Nanobody mutations against a mosquito SWIM-type domain-containing protein

The surface this nanobody covers is mostly helical, with leucine, isoleucine, valine and aromatic side chains lying among a few charged ones. It belongs to a SWIM-type domain-containing protein from Culicidae, the mosquitoes, and the sequence here may be one domain of that protein. All structures and outcomes below are computed predictions, and none has been measured.

Target sequence: LESLFGRALLERAIALVYGKQPIVLYQTPDGSASLAEVPGSKFATVYKVLPTINFCACESFRGWVLQQKRQPTCKHVLATKLALVLNRIQIESIPEDKLIVLKKQLVEDSLKRRVSSGH

Starting nanobody: EVQLVESGGGQVETGGSLRLSCQASGSIDDIILIAWFRQRPGKEREFVATIIHLLPFITYGSSVKGRFTISRDNAKSTVYLQMNSLKPEDTAVYYCYAMSMDSESWGQGTQVTVSS

Computed backbone of the complex, before any changes:
């Protein structure tokens, strides 16, 4: 049996699931839309994840997954999916308009490198 | 695509044991984890146990910890759930579940009935 995921990627994802700060899934009350935030290594940093469509705003996802296509996902997406199965995720219900704000922030985070010089 | 076939369910008395099997086929190299869930009468489906393929990582739901043991046989592409010290509240349909990066797969379920 050969896995499409390396052992190191999986170990890093498990470390996020069992990390000091929880992964948080924000969802609408009816559960029809959601977005996750995965803690980063720097204080107060988070990475926004759309786990249902395999997307993350992090640089590893952009570089290794989208541009170079050298791995199927990043550790943040994998950690979110594992946290959901293992029931180690903090779920918060939020209004749809607040979820839209988070999704707009995800798009902005995904574009930071292209627009970083425009402070 | 991953297909999962459960077997080993049945009726047993309180205190008894059963061993469930889940055989995986299809795109089995894509599997990240295999898990068992169960749905008790009138309840939502709940997590029972999981094993992650590439890691020595096994975990259990609190209600079955110490009584159930998950294991695998890679040569047969099969995951087992050994259920000991069974109680009437363990009566449920038990489902095998496989998570891949792009998809989830569920078996059809196998009924376990624990009688008083």
């Amino acid at each position: 049996l050969e896995s499409l995921f390396g052992r190191a990627l999986l170990e890093r994802a498990i470390a996020l699931v069992y990390g000091k700060q929880p992964i948080v899934l924000y969802q609408t009350p009816d559960g029809s839309a959601s977005l996750a935030e995965v803690p980063g290594s720097k204080f107060a940093t988070v990475y926004k994840v759309l786990p249902t469509i395999n997307f993350c705003a992090c640089e590893s996802f952009r570089g290794w997954v989208l541009q170079q296509k050298r791995q199927p996902t990043c550790k943040h997406v994998l950690a979110t999916k594992l946290a959901l199965v293992l029931n180690r995720i903090q779920i918060e219900s939020i209004p749809e308009d607040k979820l839209i704000v988070l999704k707009k922030q995800l798009v902005e985070d995904s574009l930071k490198r292209r627009v970083s010089s425009g402070h | 695509e991953v297909q999962l076939v459960e077997s080993g369910g049945g009726q047993v008395e309180t205190g008894g044991s059963l061993r469930l099997s889940c055989q995986a086929s299809g795109s089995i190299d894509d599997i990240i984890l295999i898990a068992w869930f169960r749905q008790r009468p009138g309840k939502e489906r709940e997590f029972v146990a999981t094993i992650i393929h590439l890691l020595p990582f096994i975990t259990y739901g609190s209600s079955v910890k110490g009584r159930f043991t998950i294991s695998r046989d890679n040569a047969k592409s099969t995951v087992y759930l050994q259920m000991n010290s069974l109680k009437p509240e363990d009566t449920a349909v038990y489902y095998c579940y496989a998570m891949s990066m792009d998809s989830e797969s569920w078996g059809q379920g196998t009924q376990v009935t624990v009688s008083s």

Numbering runs sequentially along each chain, without an antibody scheme. In CDR1, the binder's Asp29, Ile32 and Leu33 meet target Glu2, Phe5 and Val85, respectively. CDR2 lies along the target helix bearing Arg7, Leu10, Glu11, Ile14 and Tyr18, and also reaches Leu86. In CDR3, Tyr97 rests on target Val85, Met99 on Lys81 and Leu82, and Met101 on Phe5, Thr73 and Lys81. Each mutant is made from the current lead, the best binder design so far, initially this starting nanobody.

F57M+Y97W is expected to hurt badly. In the current lead, the Phe57 ring lies against target Ile14, Tyr18 and Leu86, while Tyr97 covers target Val85. The mutant has no reliable placement on the target. Losing the flat ring or adding a bulky indole could each spoil the fit, and the two effects cannot be separated.

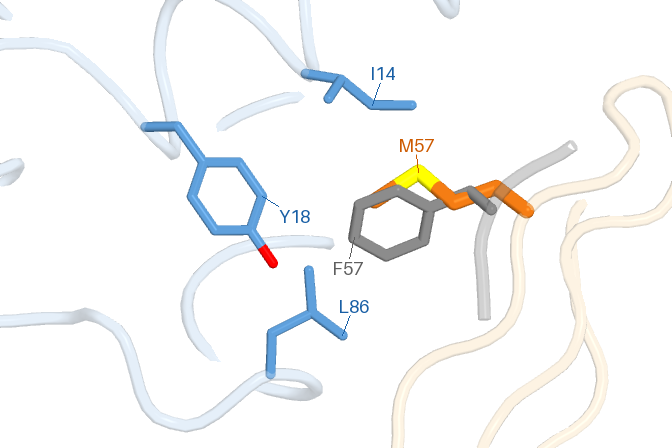
F57M beside target Ile14, Tyr18 and Leu86, with the old side chain in gray, the new one in orange and target residues in blue. In every panel, a dashed line is a polar contact in that particular model; the text counts only contacts that most of the models share.

For D29G+T50I+L55R, the predicted effect is strongly negative. Binder Asp29 starts out against target Glu2, Thr50 against Leu86, and Leu55 against Arg7, Leu10 and Glu11. The mutant complex is too uncertain to read. A new arginine near target Arg7 might be repelled, but a loop loosened by glycine or crowding by isoleucine is also possible.

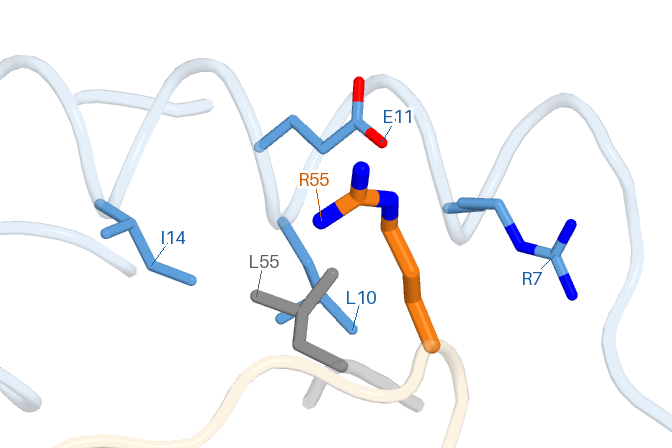
L55R with target Arg7, Leu10, Glu11 and Ile14.

F57V+Y97I is expected to hurt a great deal. Two aromatic rings, which together cover target Ile14, Tyr18, Val85 and Leu86, give way to smaller branched side chains, and no dependable binding arrangement emerges. The replacements may lack the reach to cover those surfaces.

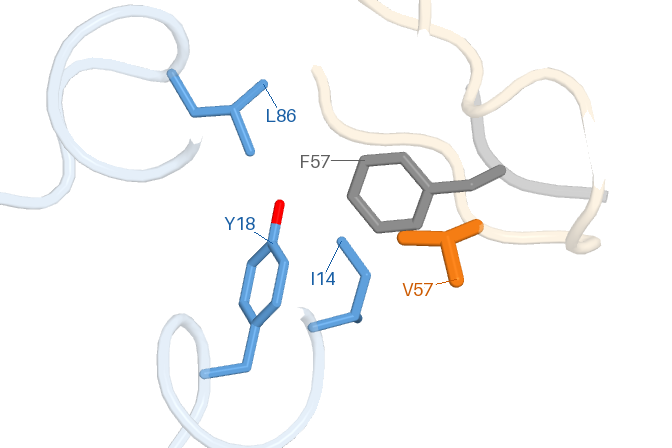
F57V with target Ile14, Tyr18 and Leu86.

L55T is expected to help. Where this CDR2 leucine spans target Arg7, Leu10 and Glu11, threonine keeps only Leu10. Elsewhere, binder Met99 gains target Val85 and Met101 gains target Asn54, while Phe57 loses target Leu86. A small polar side chain plausibly suits this charged stretch of helix and lets CDR3 settle differently. This mutant becomes the current lead.

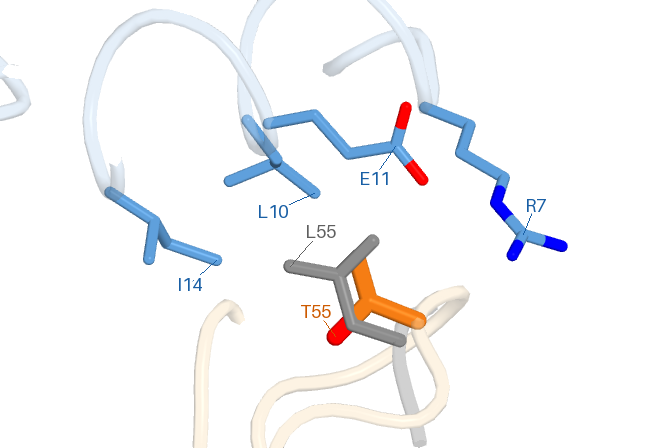
L55T beside target Arg7, Leu10, Glu11 and Ile14.

The predicted effect of S100T is neutral. Neither serine nor threonine at this CDR3 position makes a lasting contact with the target, so the added methyl group seems to have nothing to act on. The mutation is not kept.

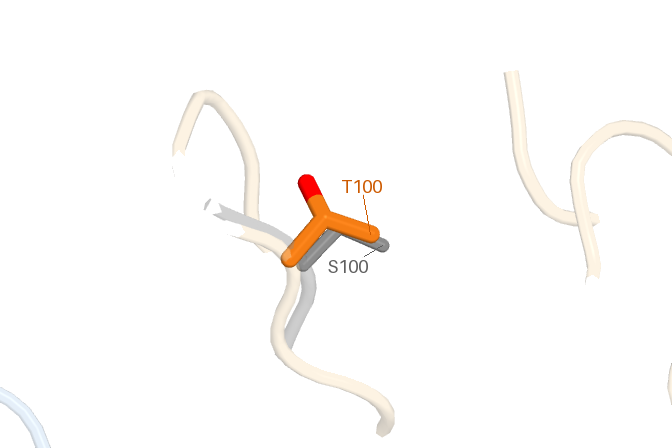
S100T, with no target residue near enough to draw.

H53F+Y97L+M101F is expected to hurt severely. In the current lead, His53 only grazes target Leu10, and Tyr97 sits on target Val85. Binder Met101 lies among target Phe5, Asn54, Thr73 and Lys81, with a backbone hydrogen bond to Lys81. The mutant cannot be placed with confidence, leaving no new contacts to show which mutation is responsible.

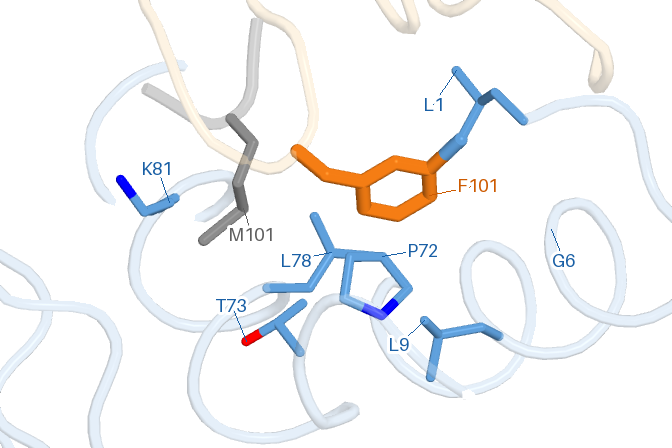
M101F with nearby target residues, including Gly6, Leu9, Pro72, Thr73 and Lys81.

With H53F+M101F, the predicted effect is strongly negative, and again no trustworthy complex results. Binder Tyr97 is intact here, so the loss does not require Y97L. One suspicion is that a rigid ring fits poorly where the flexible methionine meets target Thr73 and Lys81, though this pair does not isolate it.

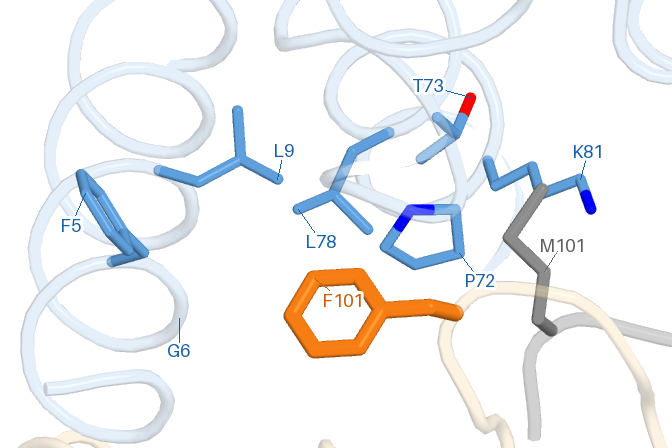
M101F among target Phe5, Leu9, Thr73, Leu78 and Lys81.

H53F+S100T is expected to help. Binder Phe53 brushes target Leu10 as lightly as histidine does, Thr100 makes no consistent contact, and Met99 loses target Val85. These contacts do not explain the gain. Since S100T alone is neutral on the same background, H53F seems to matter, by itself or together with the threonine. Both mutations join L55T in the current lead.

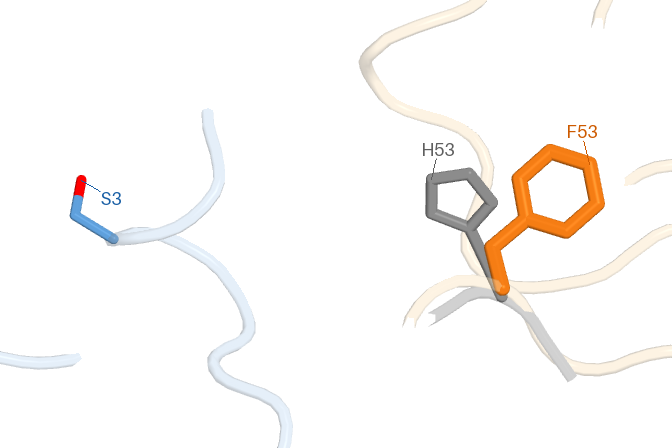
H53F near target Ser3.

M101F alone is expected to hurt badly. In this lead, Met101 rests against target Thr73 and Lys81. Phenylalanine instead meets target Gly6, Leu9, Pro72 and Leu78, and binder Met99 regains target Val85. In this setting the ring appears unable to take the methionine's place, and its new nonpolar neighbors apparently do not make up for that.

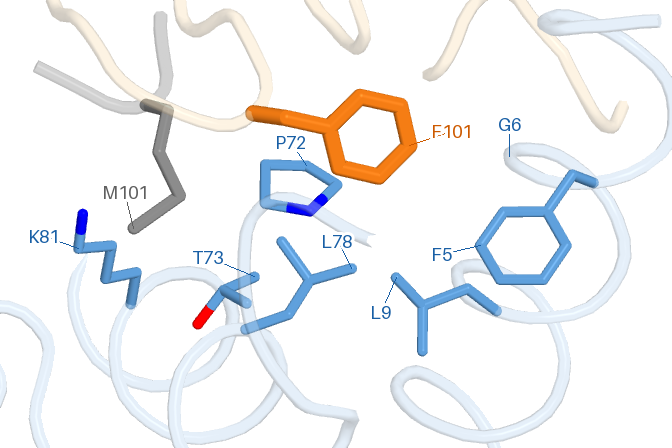
M101F with target Gly6, Leu9, Pro72, Thr73, Leu78 and Lys81.

M101F+D102N has a strongly negative predicted effect. Binder Asp102 has no stable target contact to lose, and the mutant's placement is too doubtful to say whether Phe101 reaches target Thr73 or Lys81. Removing the adjacent negative charge does not rescue the ring.

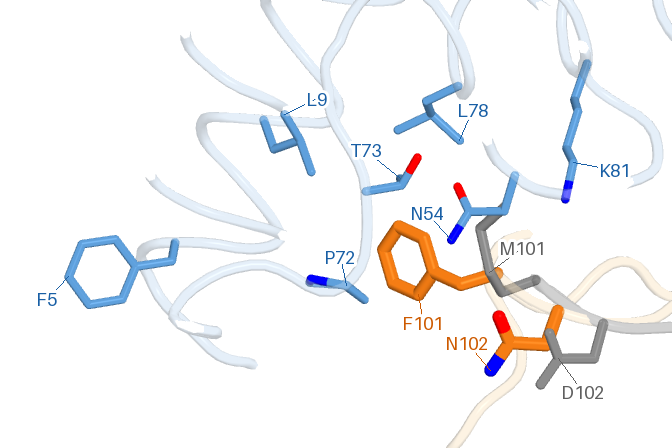
M101F+D102N near target Phe5, Asn54, Thr73 and Lys81.

I32V is expected to hurt a great deal. This CDR1 isoleucine makes glancing contact with target Leu10, Leu78 and Leu82, whereas valine, one carbon smaller, skims only Leu10. Light as these contacts are, the longer side chain may fill a nonpolar gap between the target's helices.

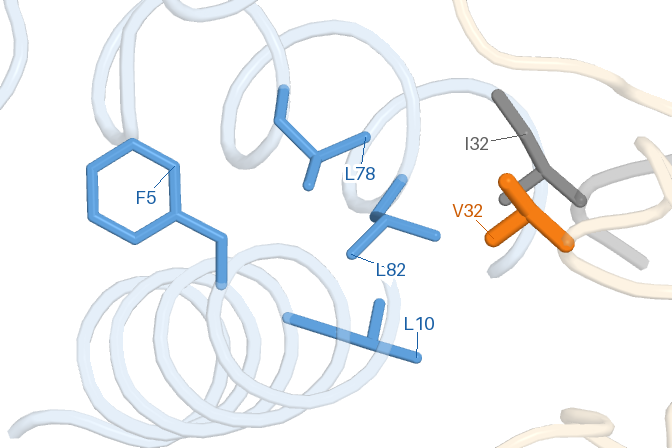
I32V with target Phe5, Leu10, Leu78 and Leu82.

For Y97L+M101F, the predicted effect is strongly negative. The mutations alter the binder's partners for target Val85 and for Thr73 and Lys81, and no convincing bound arrangement is found. A smaller side chain at binder position 97 is evidently not enough to accommodate Phe101.

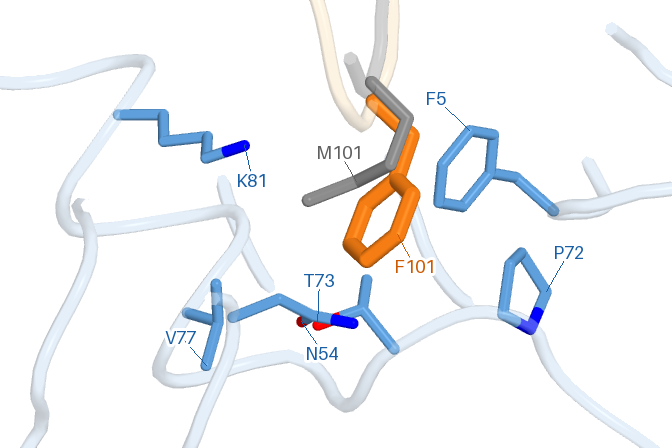
M101F beside target Asn54, Pro72, Thr73, Val77 and Lys81.

L54E+T55I+P56D is expected to hurt. Binder Leu54 and Thr55 both lean on target Leu10. Glu54 keeps that contact and adds target Arg7, including a backbone hydrogen bond, while Ile55 spreads over target Arg7, Leu10 and Glu11. Binder Asp56 loses the proline's faint contact with Arg7 and Glu11. The added contacts bring no net benefit, perhaps because two new acids lie near target Glu11, or because the loop loses the proline's stiffness.

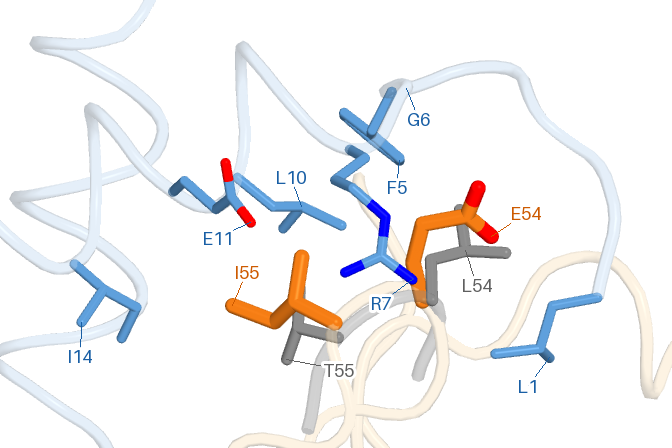
L54E+T55I along target Arg7, Leu10, Glu11 and Ile14.

M101F+E104V is expected to hurt severely. Binder Phe101 keeps target Thr73 but exchanges Lys81 for Pro72, and position 104 makes no lasting contact as glutamate or valine. Binder Met99 shifts from target Lys81 to Leu82, and Thr55 loses target Leu10. With positions 99 and 101 both off Lys81, CDR3 may be poorly seated.

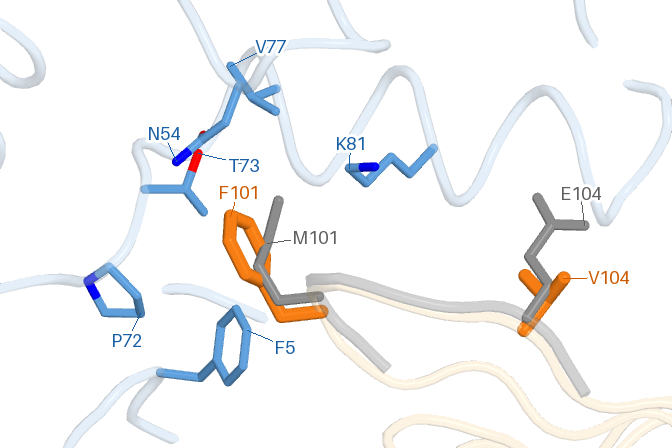
M101F+E104V with target Asn54, Pro72, Thr73 and Lys81.

The predicted effect of I32L+F53H+T55L is strongly negative. All three binder positions touch target Leu10 in the current lead, two of them only lightly, and the mutant yields no credible complex. Two mutations undo changes adopted earlier, and the third moves the branch point at position 32. Any of them could contribute.

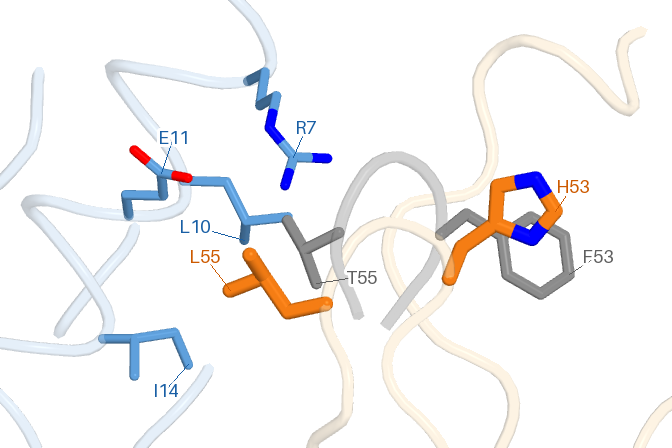
F53H+T55L near target Arg7, Leu10, Glu11 and Ile14.

Y97L alone is expected to hurt. Leucine keeps the tyrosine's contact with target Val85, and binder Met99 gains target Leu82, so the contacts offer no clear reason for the decline. The current lead stays unchanged.

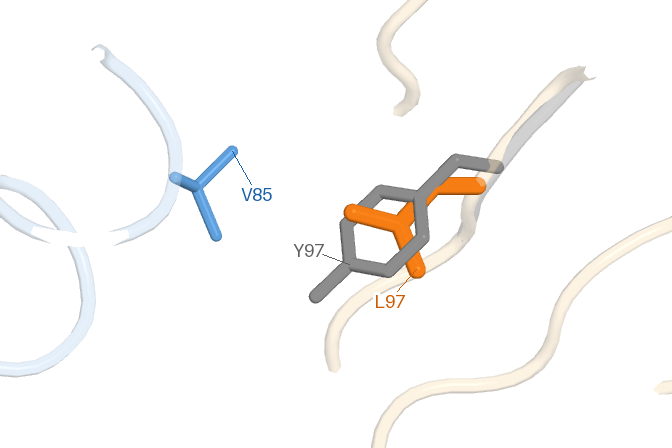
Y97L beside target Val85.

For Y97L+M101F+E104V, the predicted effect is positive. Binder Leu97 stays on target Val85, which Val104 now grazes. Phe101 keeps the methionine's contacts with target Thr73 and Lys81, adding Asn54 and a backbone hydrogen bond to Lys81. Binder Leu33 and Phe37 move from target Val85 to Leu86, Phe47 loses Leu86, and Thr55 gains target Arg7.

On this same lead, Y97L and M101F are each unfavorable alone, as are Y97L+M101F and M101F+E104V. The benefit therefore seems to depend on the combination, possibly because Leu97 and Val104 together let the binder shift enough to seat the ring. E104V is untested without M101F, so the credit cannot be divided. All three mutations are kept.

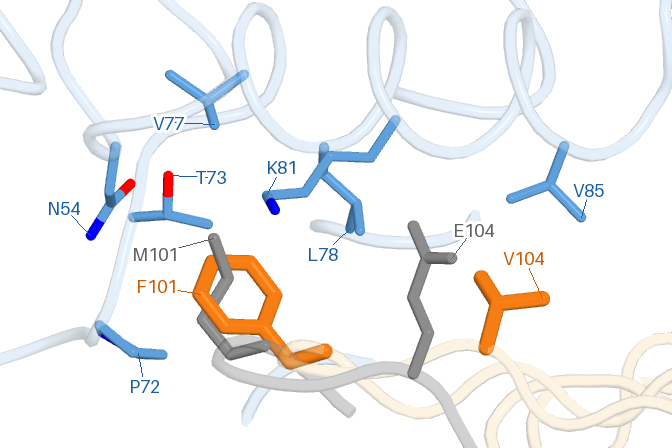
M101F+E104V with target Asn54, Thr73, Lys81 and Val85.

The best design overall is L55T+H53F+S100T+Y97L+M101F+E104V. It is predicted to be far better than the starting nanobody, with moderate confidence in the modelled interface.

Final sequence: EVQLVESGGGQVETGGSLRLSCQASGSIDDIILIAWFRQRPGKEREFVATIIFLTPFITYGSSVKGRFTISRDNAKSTVYLQMNSLKPEDTAVYYCLAMTFDSVSWGQGTQVTVSS

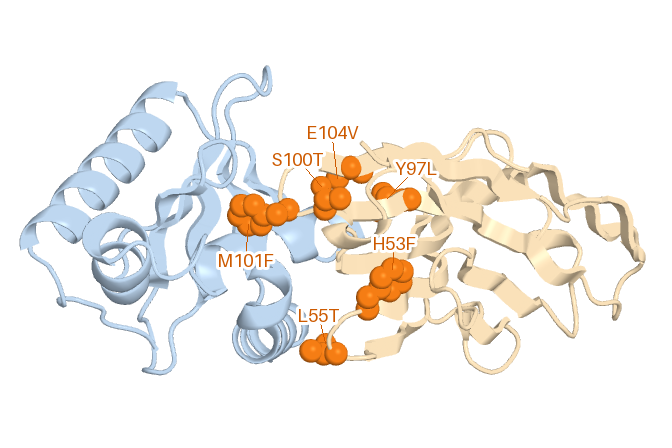
The whole final complex, with the target in pale blue, the binder in pale orange and side chains that differ from the start as orange spheres.

The predictions favor a largely nonpolar binder surface across two helical stretches of this target. On the first, binder Ile32, Ile52 and Leu54 gather around target Leu10, Ile52 and Phe57 cover Ile14, and Phe57 and Thr59 meet Tyr18. Position 32 prefers isoleucine to valine, and position 55, beside target Arg7 and Glu11, prefers small, polar threonine to leucine. Phenylalanine is favored at 53 alongside Thr100, despite little contact. The ring at 57 looks worth keeping, although it is only ever replaced together with position 97.

On the second stretch, binder Leu33, Phe37 and Thr50 surround target Leu86, Leu97 covers Val85, and Met99 spans Lys81, Leu82 and Val85. Position 101 is predicted to need a nonpolar side chain that stays against target Thr73 and Lys81: methionine, or phenylalanine when accompanied by both Leu97 and Val104. The predictions argue against introducing that ring without both partners, shortening Ile32, or making the acidic L54E+T55I+P56D change in CDR2. They also show that extra contacts need not improve a design, and that a mutation unfavorable alone can belong to a favorable combination.